# A helical minibinder against Cupriavidus N-acetylglutamate synthase

Charged and oily side chains lie close together at this site on N-acetylglutamate synthase from Cupriavidus. A helical stretch rich in lysine and arginine also carries leucine and phenylalanine, and it adjoins a loop and strands. A binder has to fit the nonpolar surface without stranding the charges around it.

Target sequence, possibly a single domain of the enzyme: MIRTLKIRAAGPADVQAISKVLHKCGLPSGGVEPSVRLYHVAVLGDNVIGCACGEQFDETVVVHTVAVLQDYRDQQVATHLVGALLMRARANGCTKATLLTAEHPSFFARYGFTLTSVDVIPKQVKLTRKFQRRFGARTHCMCRRLD

Starting binder, 81 residues: MIMSRKELEDALAGIADSFARYRKEAARKSPEERRRLAREFVRSYEARLEALRSRRLRPENRELLEEFAANMDEAMRNAGI

Folding the sequences together gives this model.
């Protein structure tokens, strides 16, 4: 019987649980594909209560999402999820992590991210509809070294 | 000669960078300066897009170009330009 918080890499069996967490957090919940992107889950007992999503482009990982169910916030779950995601990315050869955030630069600053220019964002991300719709004056690019 | 995928992606990323820089700079300017910056960006974008459209491209890369253009046009409309 699992009685403590466990952070682990997610696989295909976790897709519905991740989608449920995202939905409960008011985030887009379709398109969860652990075969395409890096997912980690926070599990308490048999329940997934948080997730983190990243995508690797060459030596850069882009952090797309960190989501934790409201009842479990302020318990360092997000810290552990981000840490696990970045450790996996570094093990895969990434030397840098990047992200875009609209409202939470201080949150990511706690994990060693610093404000930077759009130049650090992988070009594949810049080509997407999501990037073109999101990027603006209130959007911050942040970067952290992993080497 | 046929434009490579890499050359196309680099050119499109350059356009995306220009739009991103425009949006950040415009937010700190007066309405008149914002309109001037918008006209400058739009003029540059239209020229770059026309140059890319005139290149020889494999079909899958022409699809990428036109998808990018459609997405950029939508983003520009949402930004009021």
């Amino acid at each position: 019987m699992i009685r403590t918080l466990k952070i682990r890499a997610a696989g295909p069996a976790d897709v519905q649980a991740i989608s449920k967490v995202l939905h409960k957090c008011g985030l887009p919940s379709g398109g969860v594909e652990p075969s395409v992107r890096l997912y980690h889950v926070a599990v308490l007992g048999d329940n997934v209560i948080g997730c983190a999503c990243g995508e690797q482009f060459d030596e850069t990982v882009v952090v797309h999402t960190v989501a934790v169910l409201q009842d479990y916030r302020d318990q360092q779950v997000a810290t552990h999820l981000v840490g696990a995601l970045l450790m996996r990315a570094r093990a895969n050869g990434c030397t840098k992590a990047t992200l875009l955030t609209a409202e939470h630069p201080s949150f990511f600053a706690r994990y060693g991210f610093t404000l930077t220019s759009v130049d650090v964002i992988p070009k594949q991300v810049k080509l997407t509809r999501k990037f073109q719709r999101r990027f603006g004056a209130r959007t911050h690019c942040m970067c952290r070294r992993l080497d | 000669m046929i434009m490579s995928r890499k050359e196309l992606e680099d050119a499109l990323a350059g356009i995306a960078d220009s739009f991103a820089r425009y949006r950040k700079e415009a937010a700190r300017k007066s309405p008149e300066e914002r309109r001037r910056l918008a006209r400058e960006f739009v003029r540059s974008y239209e020229a770059r897009l026309e140059a890319l459209r005139s290149r020889r491209l494999r079909p899958e890369n022409r699809e990428l170009l036109e998808e990018f253009a459609a997405n950029m046009d939508e983003a520009m409309r949402n930004a009021g330009i």

All structures and effects came from comparing computer predictions, and none was measured. The starting binder had no reliable docking pose. Each variant was built on and compared with the incumbent, the best design up to that point.

## 1. S54R

S54R, in the binder's second helix, left computed binding about level. Neither the serine version nor the arginine version docked convincingly, so the added positive charge had no identifiable partner. The starting design remained the incumbent.

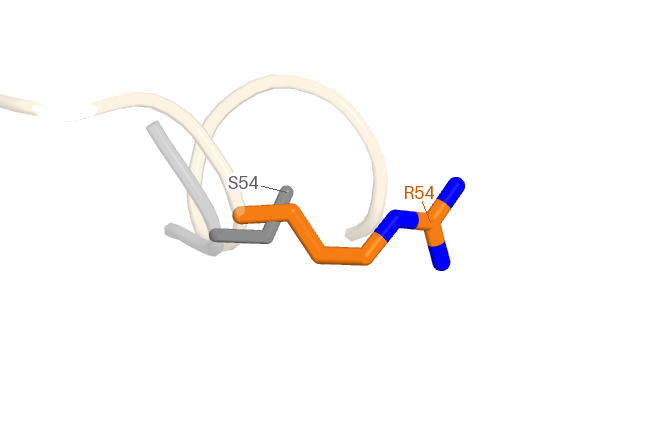
S54R, with no target residue near enough to draw; close-ups show the old side chain in gray, the new one in orange and target residues in blue. Throughout, dashed lines are the polar contacts of just the one model drawn; the text counts only contacts that most of the models share.

## 2. D10Q and E74A

With D10Q in helix 1 and E74A in helix 3, computed binding went down. Losing acidic groups may have been unhelpful against so basic a site, but without a trustworthy pose before or after, no contact explained the drop. Both swaps were discarded.

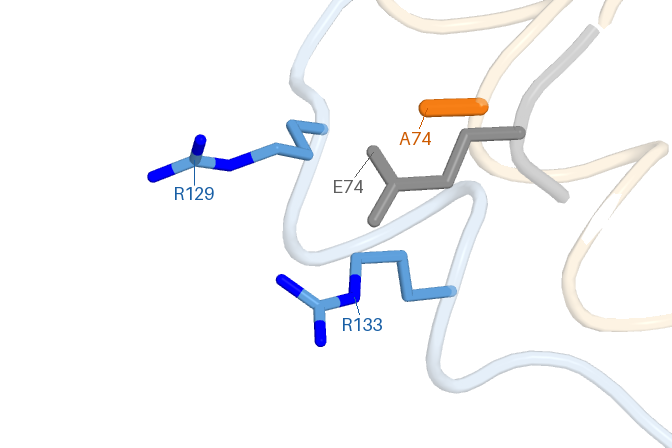
E74A, shown with target R129 and R133.

## 3. D17S and N71R

Pairing D17S in helix 1 with N71R in helix 3 lowered computed binding. The binder became more positive, a possible liability near the target's lysines and arginines. Its placement was still uncertain, however, and neither swap could be singled out. The incumbent stood.

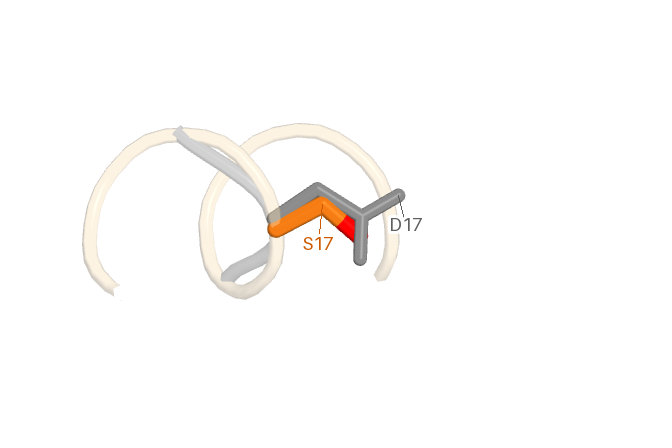
D17S, with the old binder laid onto the new pose and no target residue close enough to draw.

## 4. E9I and A20F

Computed binding went up with E9I and A20F, both in helix 1, and a credible pose emerged. Binder I9 lay against target K123 and L127, while binder F20 settled among target V118, F135, T139 and C141.

Isoleucine suits both a leucine and the hydrocarbon stem of a lysine, and a phenyl ring can cover a nonpolar patch beyond alanine's reach. The swaps plausibly anchored the helix at well-separated points, though their shares of the gain were unknown. This variant became the incumbent.

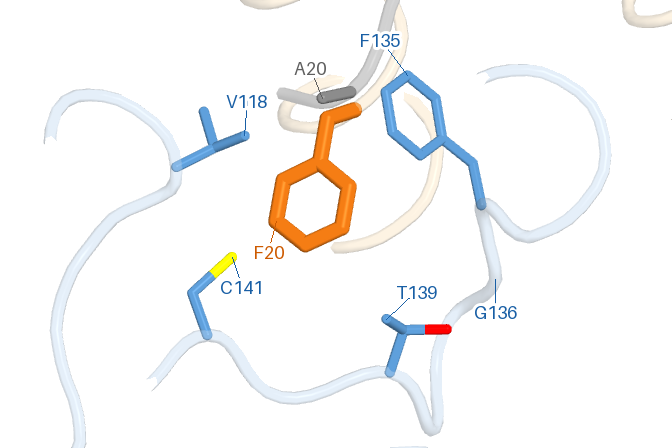
A20F, shown with target V118, F135, G136, T139 and C141.

## 5. A16Y and N71H

A16Y in helix 1 and N71H in helix 3 together sent computed binding sharply down. Binder A16 had only grazed target K126 and F135, and binder N71 had rested against target R129. With rings at both positions, the pose became unreliable. Crowding at either place was a possible cause, and neither swap was kept.

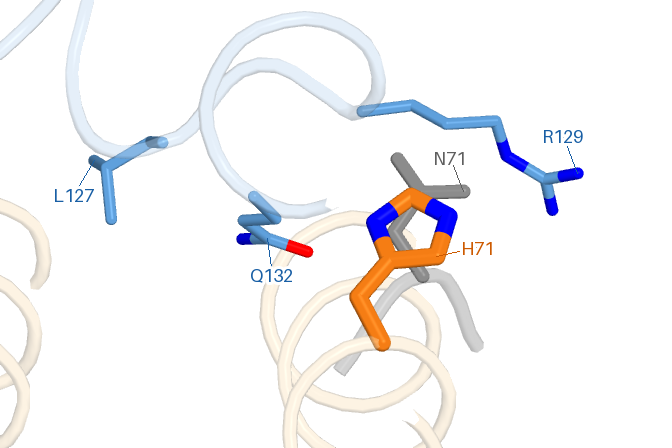
N71H, shown with target L127, R129 and Q132.

## 6. A75N

On its own, A75N in helix 3 cut computed binding steeply. The alanine had made only glancing contact with target Q132, yet asparagine left the binder without a dependable pose. A light contact evidently need not mean spare room: the larger, polar amide may have obstructed the helix's approach. Alanine stayed.

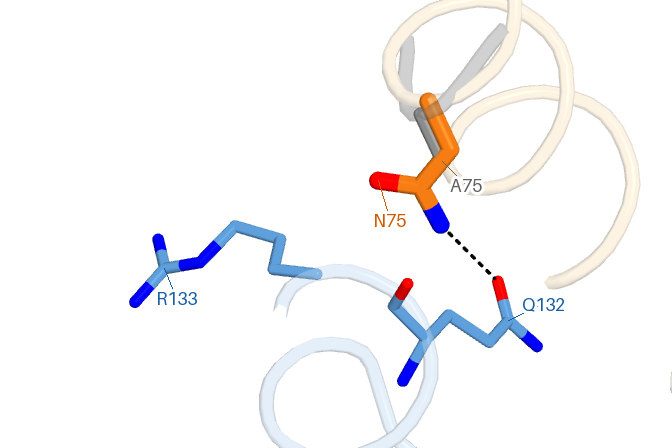
A75N, shown with target Q132 and R133.

## 7. N78E

N78E, near the end of helix 3, drove computed binding far up. The asparagine had no consistent partner, whereas the longer, negatively charged glutamate formed a salt bridge with target R133.

Helix 1 also adjusted. Binder A16 now packed against target K126 and F131, and binder F20 gained contact with F131, while binder F19 lost its contact with target F135. The new charge pair may therefore have helped seat the whole binder. This variant took over as incumbent, carrying E9I, A20F and N78E.

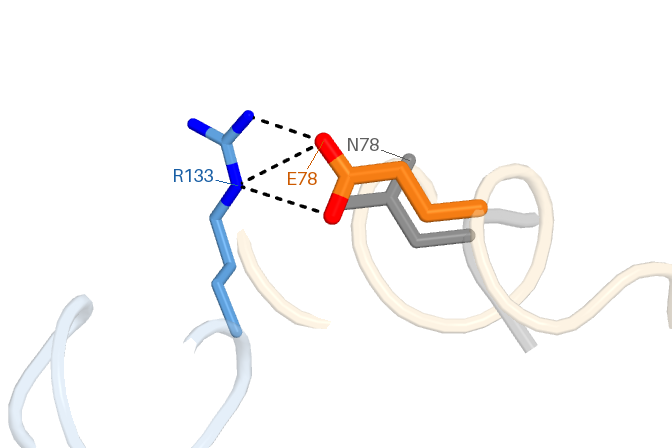
N78E, shown with target R133.

## 8. A16L

Computed binding fell heavily with A16L. In the incumbent, the alanine's methyl group fitted against target K126 and F131; with leucine, no convincing pose remained. Leucine is nonpolar and favors helices, so size was the likelier problem, consistent with the earlier variant containing tyrosine here. The swap was dropped.

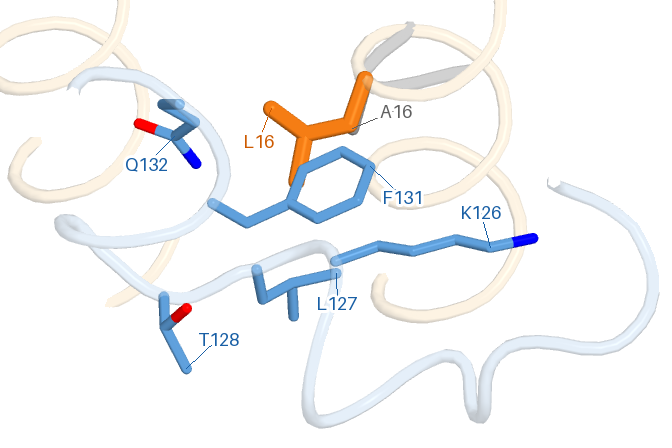
A16L, with the variant laid onto the earlier design's pose beside target K126, L127, T128, F131 and Q132.

## 9. E46N and A75G

E46N in helix 2 and A75G in helix 3 made little difference to computed binding. Position 46 had no lasting target contact in either form. Glycine only brushed target Q132 and R133, where alanine had packed, and binder M72 lost its backbone hydrogen bond to Q132.

Set beside A75N, this suggested that staying small mattered more at position 75 than the methyl group's contacts. The incumbent was retained.

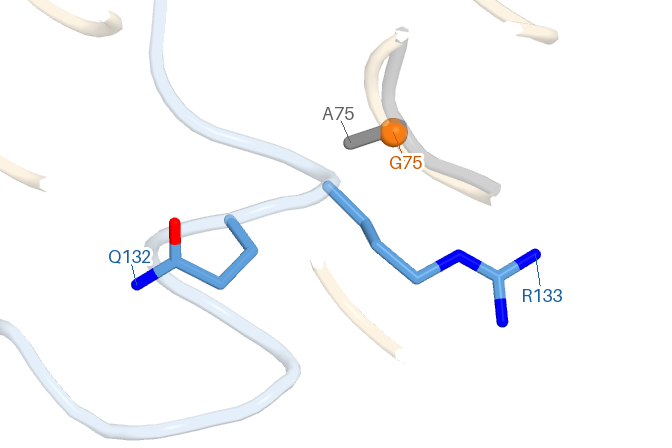
A75G, shown with target Q132 and R133.

## 10. F20D and M72S

Combining F20D in helix 1 with M72S in helix 3 brought a large fall in computed binding. Binder F20 had nestled among target L100, V118, F131, T139 and C141. Binder M72 had leaned on target Q132 and made a backbone hydrogen bond to it.

The variant had no secure pose. A short, charged aspartate is a poor match for a largely nonpolar pocket, which made F20D the natural suspect, though M72S could have contributed. Both were discarded.

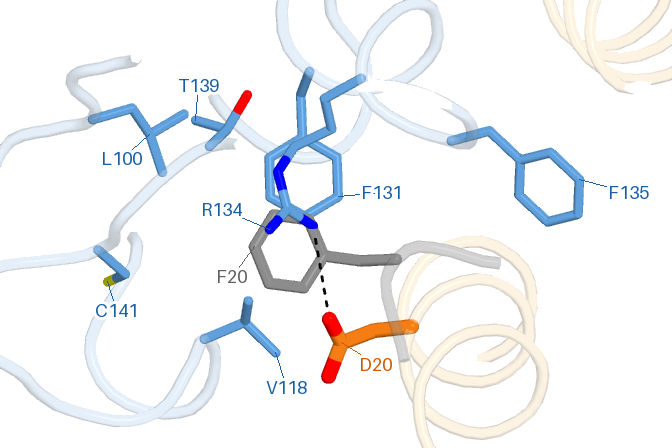
F20D, shown with target L100, V118, F131, R134, F135, T139 and C141.

## 11. R23K

After R23K in helix 1, computed binding held roughly steady. The arginine had hydrogen-bonded to the backbone of target F131, Q132 and F135 and lain against G136. Lysine preserved all of this except the bond to F131.

Backbone carbonyls exposed where a helix gives way to a loop welcome positively charged donors, and apparently either residue could serve. The incumbent kept its arginine.

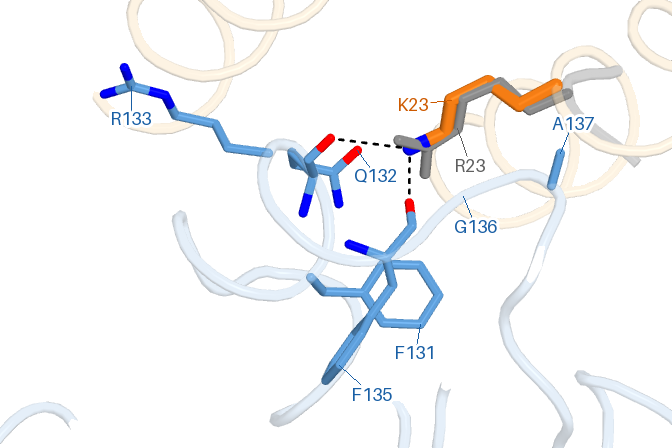
R23K, shown with target F131, Q132, R133, F135, G136 and A137.

## 12. F20M and E74R

Computed binding plunged with F20M in helix 1 and E74R in helix 3, and the pose could no longer be trusted. Flexible methionine replaced the flat ring that had filled the pocket around target V118 and F131. Meanwhile, arginine replaced a glutamate that had packed against target R133 and formed a salt bridge with it. Poorer filling, charge repulsion or both could have been responsible. Neither swap was carried forward.

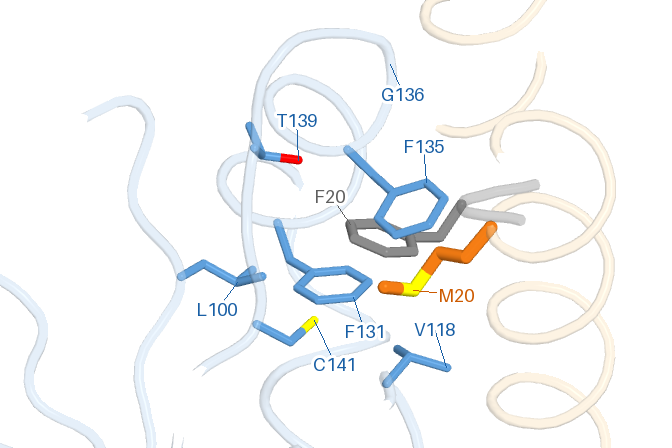
F20M, shown with target L100, V118, F131, F135, G136, T139 and C141.

## 13. D10S

D10S in helix 1 left computed binding essentially unchanged. The aspartate's salt bridge with target K123 gave way to a hydrogen bond from serine to the same lysine. A neutral polar partner seemed sufficient here, perhaps because water weakens exposed charge pairs. The incumbent stayed in place.

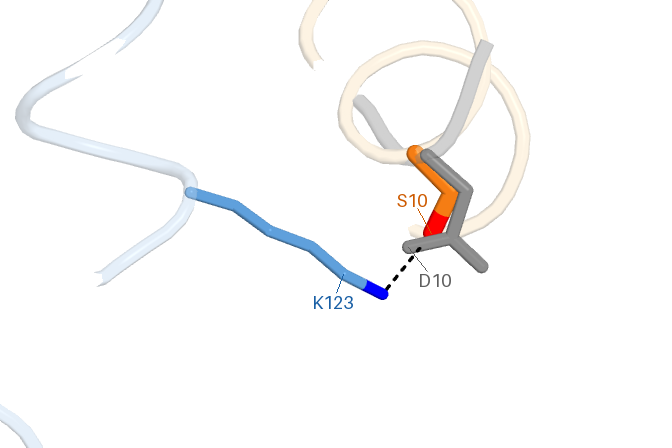
D10S, shown with target K123.

## 14. N71W

The single swap N71W took computed binding a long way down. Asparagine had sat against target R129, while the tryptophan variant had no reliable pose. Although tryptophan can stack on arginine, its bulk probably did not fit here. The earlier histidine and arginine variants agreed with that reading, but each included another swap. Asparagine was retained.

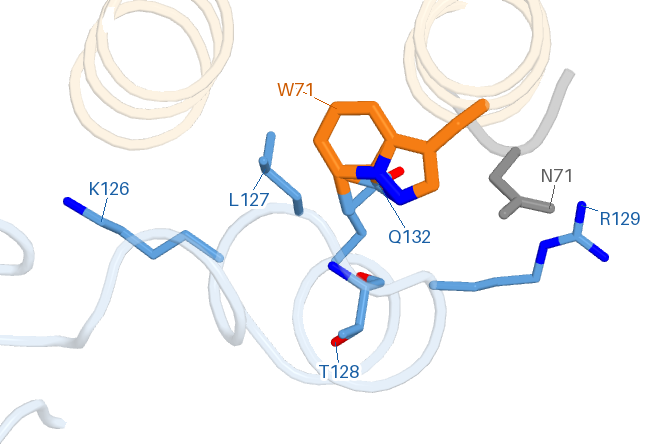
N71W, shown with target K126, L127, T128, R129 and Q132.

## 15. M72Q and E74Q

Computed binding hardly moved with M72Q and E74Q, both in helix 3. Binder Q72 merely skimmed target Q132, and binder Q74 skimmed target R133 without the former salt bridge. Binder A75 also lost its packing against Q132, but binder F68 gained a backbone hydrogen bond to that residue.

The helix seemed able to redistribute its contacts, and the charge at position 74 was dispensable in this combination, possibly because binder E78 was still available to R133. The incumbent was not displaced.

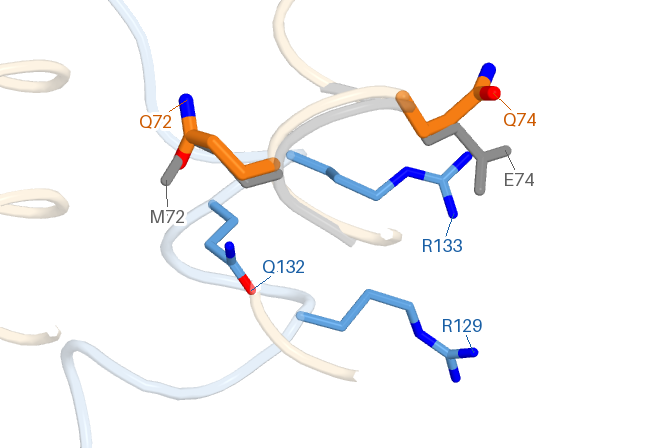
M72Q and E74Q, shown with target R129, Q132 and R133.

## 16. D17Y and E74Q

When D17Y in helix 1 accompanied E74Q, computed binding dropped sharply and the pose became uncertain. Binder D17 had packed against target V118 and K126 and formed a salt bridge with K126, despite lying near the like-charged target D119. Tyrosine removed that charge and added bulk.

Since E74Q had been tolerated alongside M72Q, suspicion fell on D17Y, although losing the bridges to K126 and R133 together might also have mattered. The pair was set aside.

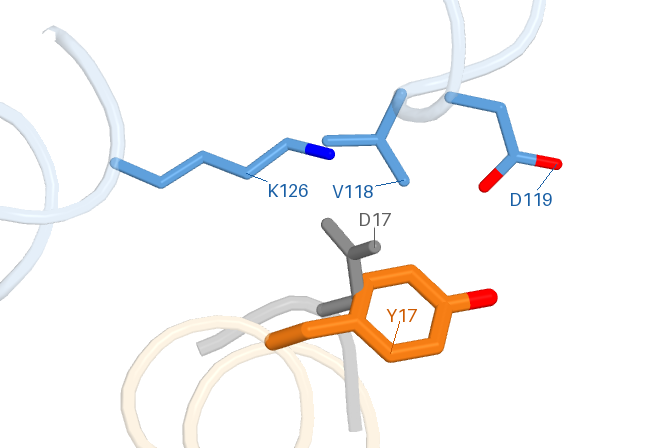
D17Y, shown with target V118, D119 and K126.

## 17. L64A

Trimming helix 3 with L64A reduced computed binding. The leucine had packed against target L127, which alanine no longer steadily reached. Binder R23 also lost its hydrogen bond to the backbone of target F131. Because R23K had shed that bond harmlessly, the missing nonpolar contact was the likelier cause. Leucine stayed.

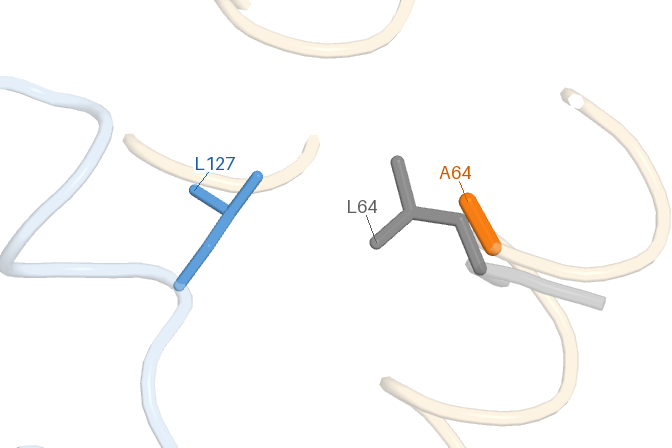
L64A, shown with target L127.

## 18. A13P and E74K

A13P in helix 1 and E74K in helix 3 produced a steep decline in computed binding, leaving no credible pose. Binder A13 had rested on target K123, and proline, lacking a backbone NH, could have distorted the helix there. Lysine at position 74 turned a salt bridge with target R133 into a possible repulsion. The two effects could not be separated, and neither swap was adopted.

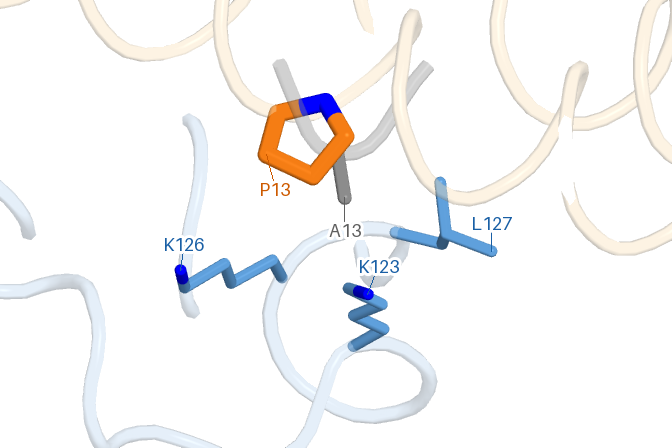
A13P, shown with target K123, K126 and L127.

## What the target wants

The best design was variant 7, carrying E9I, A20F and N78E. Its computed binding was far above that of the start, and its interface was predicted with confidence.

Final sequence: MIMSRKELIDALAGIADSFFRYRKEAARKSPEERRRLAREFVRSYEARLEALRSRRLRPENRELLEEFAANMDEAMREAGI

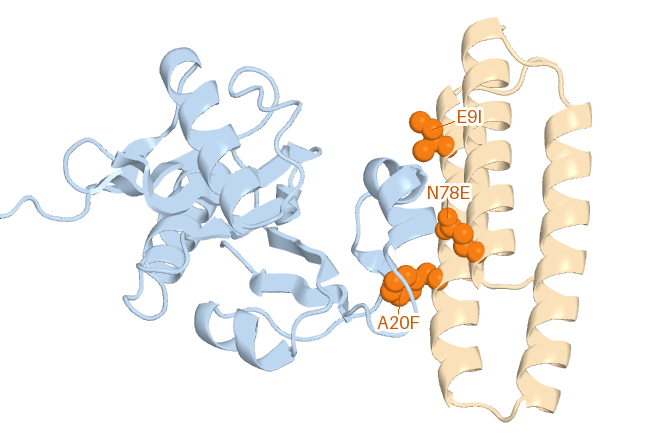
The whole final complex, with the target in pale blue, the binder in pale orange and side chains that differ from the start as orange spheres.

The predictions favored nonpolar contact from helices 1 and 3. Binder F20 filled the pocket of target L100, V118, F131, T139 and C141, while binder I9, L12, L64 and F68 gathered around target L127. An aromatic ring at position 20 and sizeable nonpolar residues at 9 and 64 looked worth keeping, though only 64 was tested alone.

Around that core, the predictions favored complementary polar groups, most clearly glutamate at binder position 78 facing target R133. Binder D17 paired with target K126, and binder R21 with target D119. Arginine or lysine at binder position 23 served the target backbone leading into the loop, which binder K24 also engaged at A137 and T139. Binder positions 10 and 74 tolerated serine and glutamine, respectively, in at least one variant.

The clearest thing to avoid was added bulk where the surfaces met closely: the predictions favored alanine at binder position 16, alanine or glycine at 75, and asparagine over tryptophan at 71. Paired swaps also cautioned, less conclusively, against aspartate or methionine at 20, tyrosine at 17, proline at 13 and a positive charge at 74.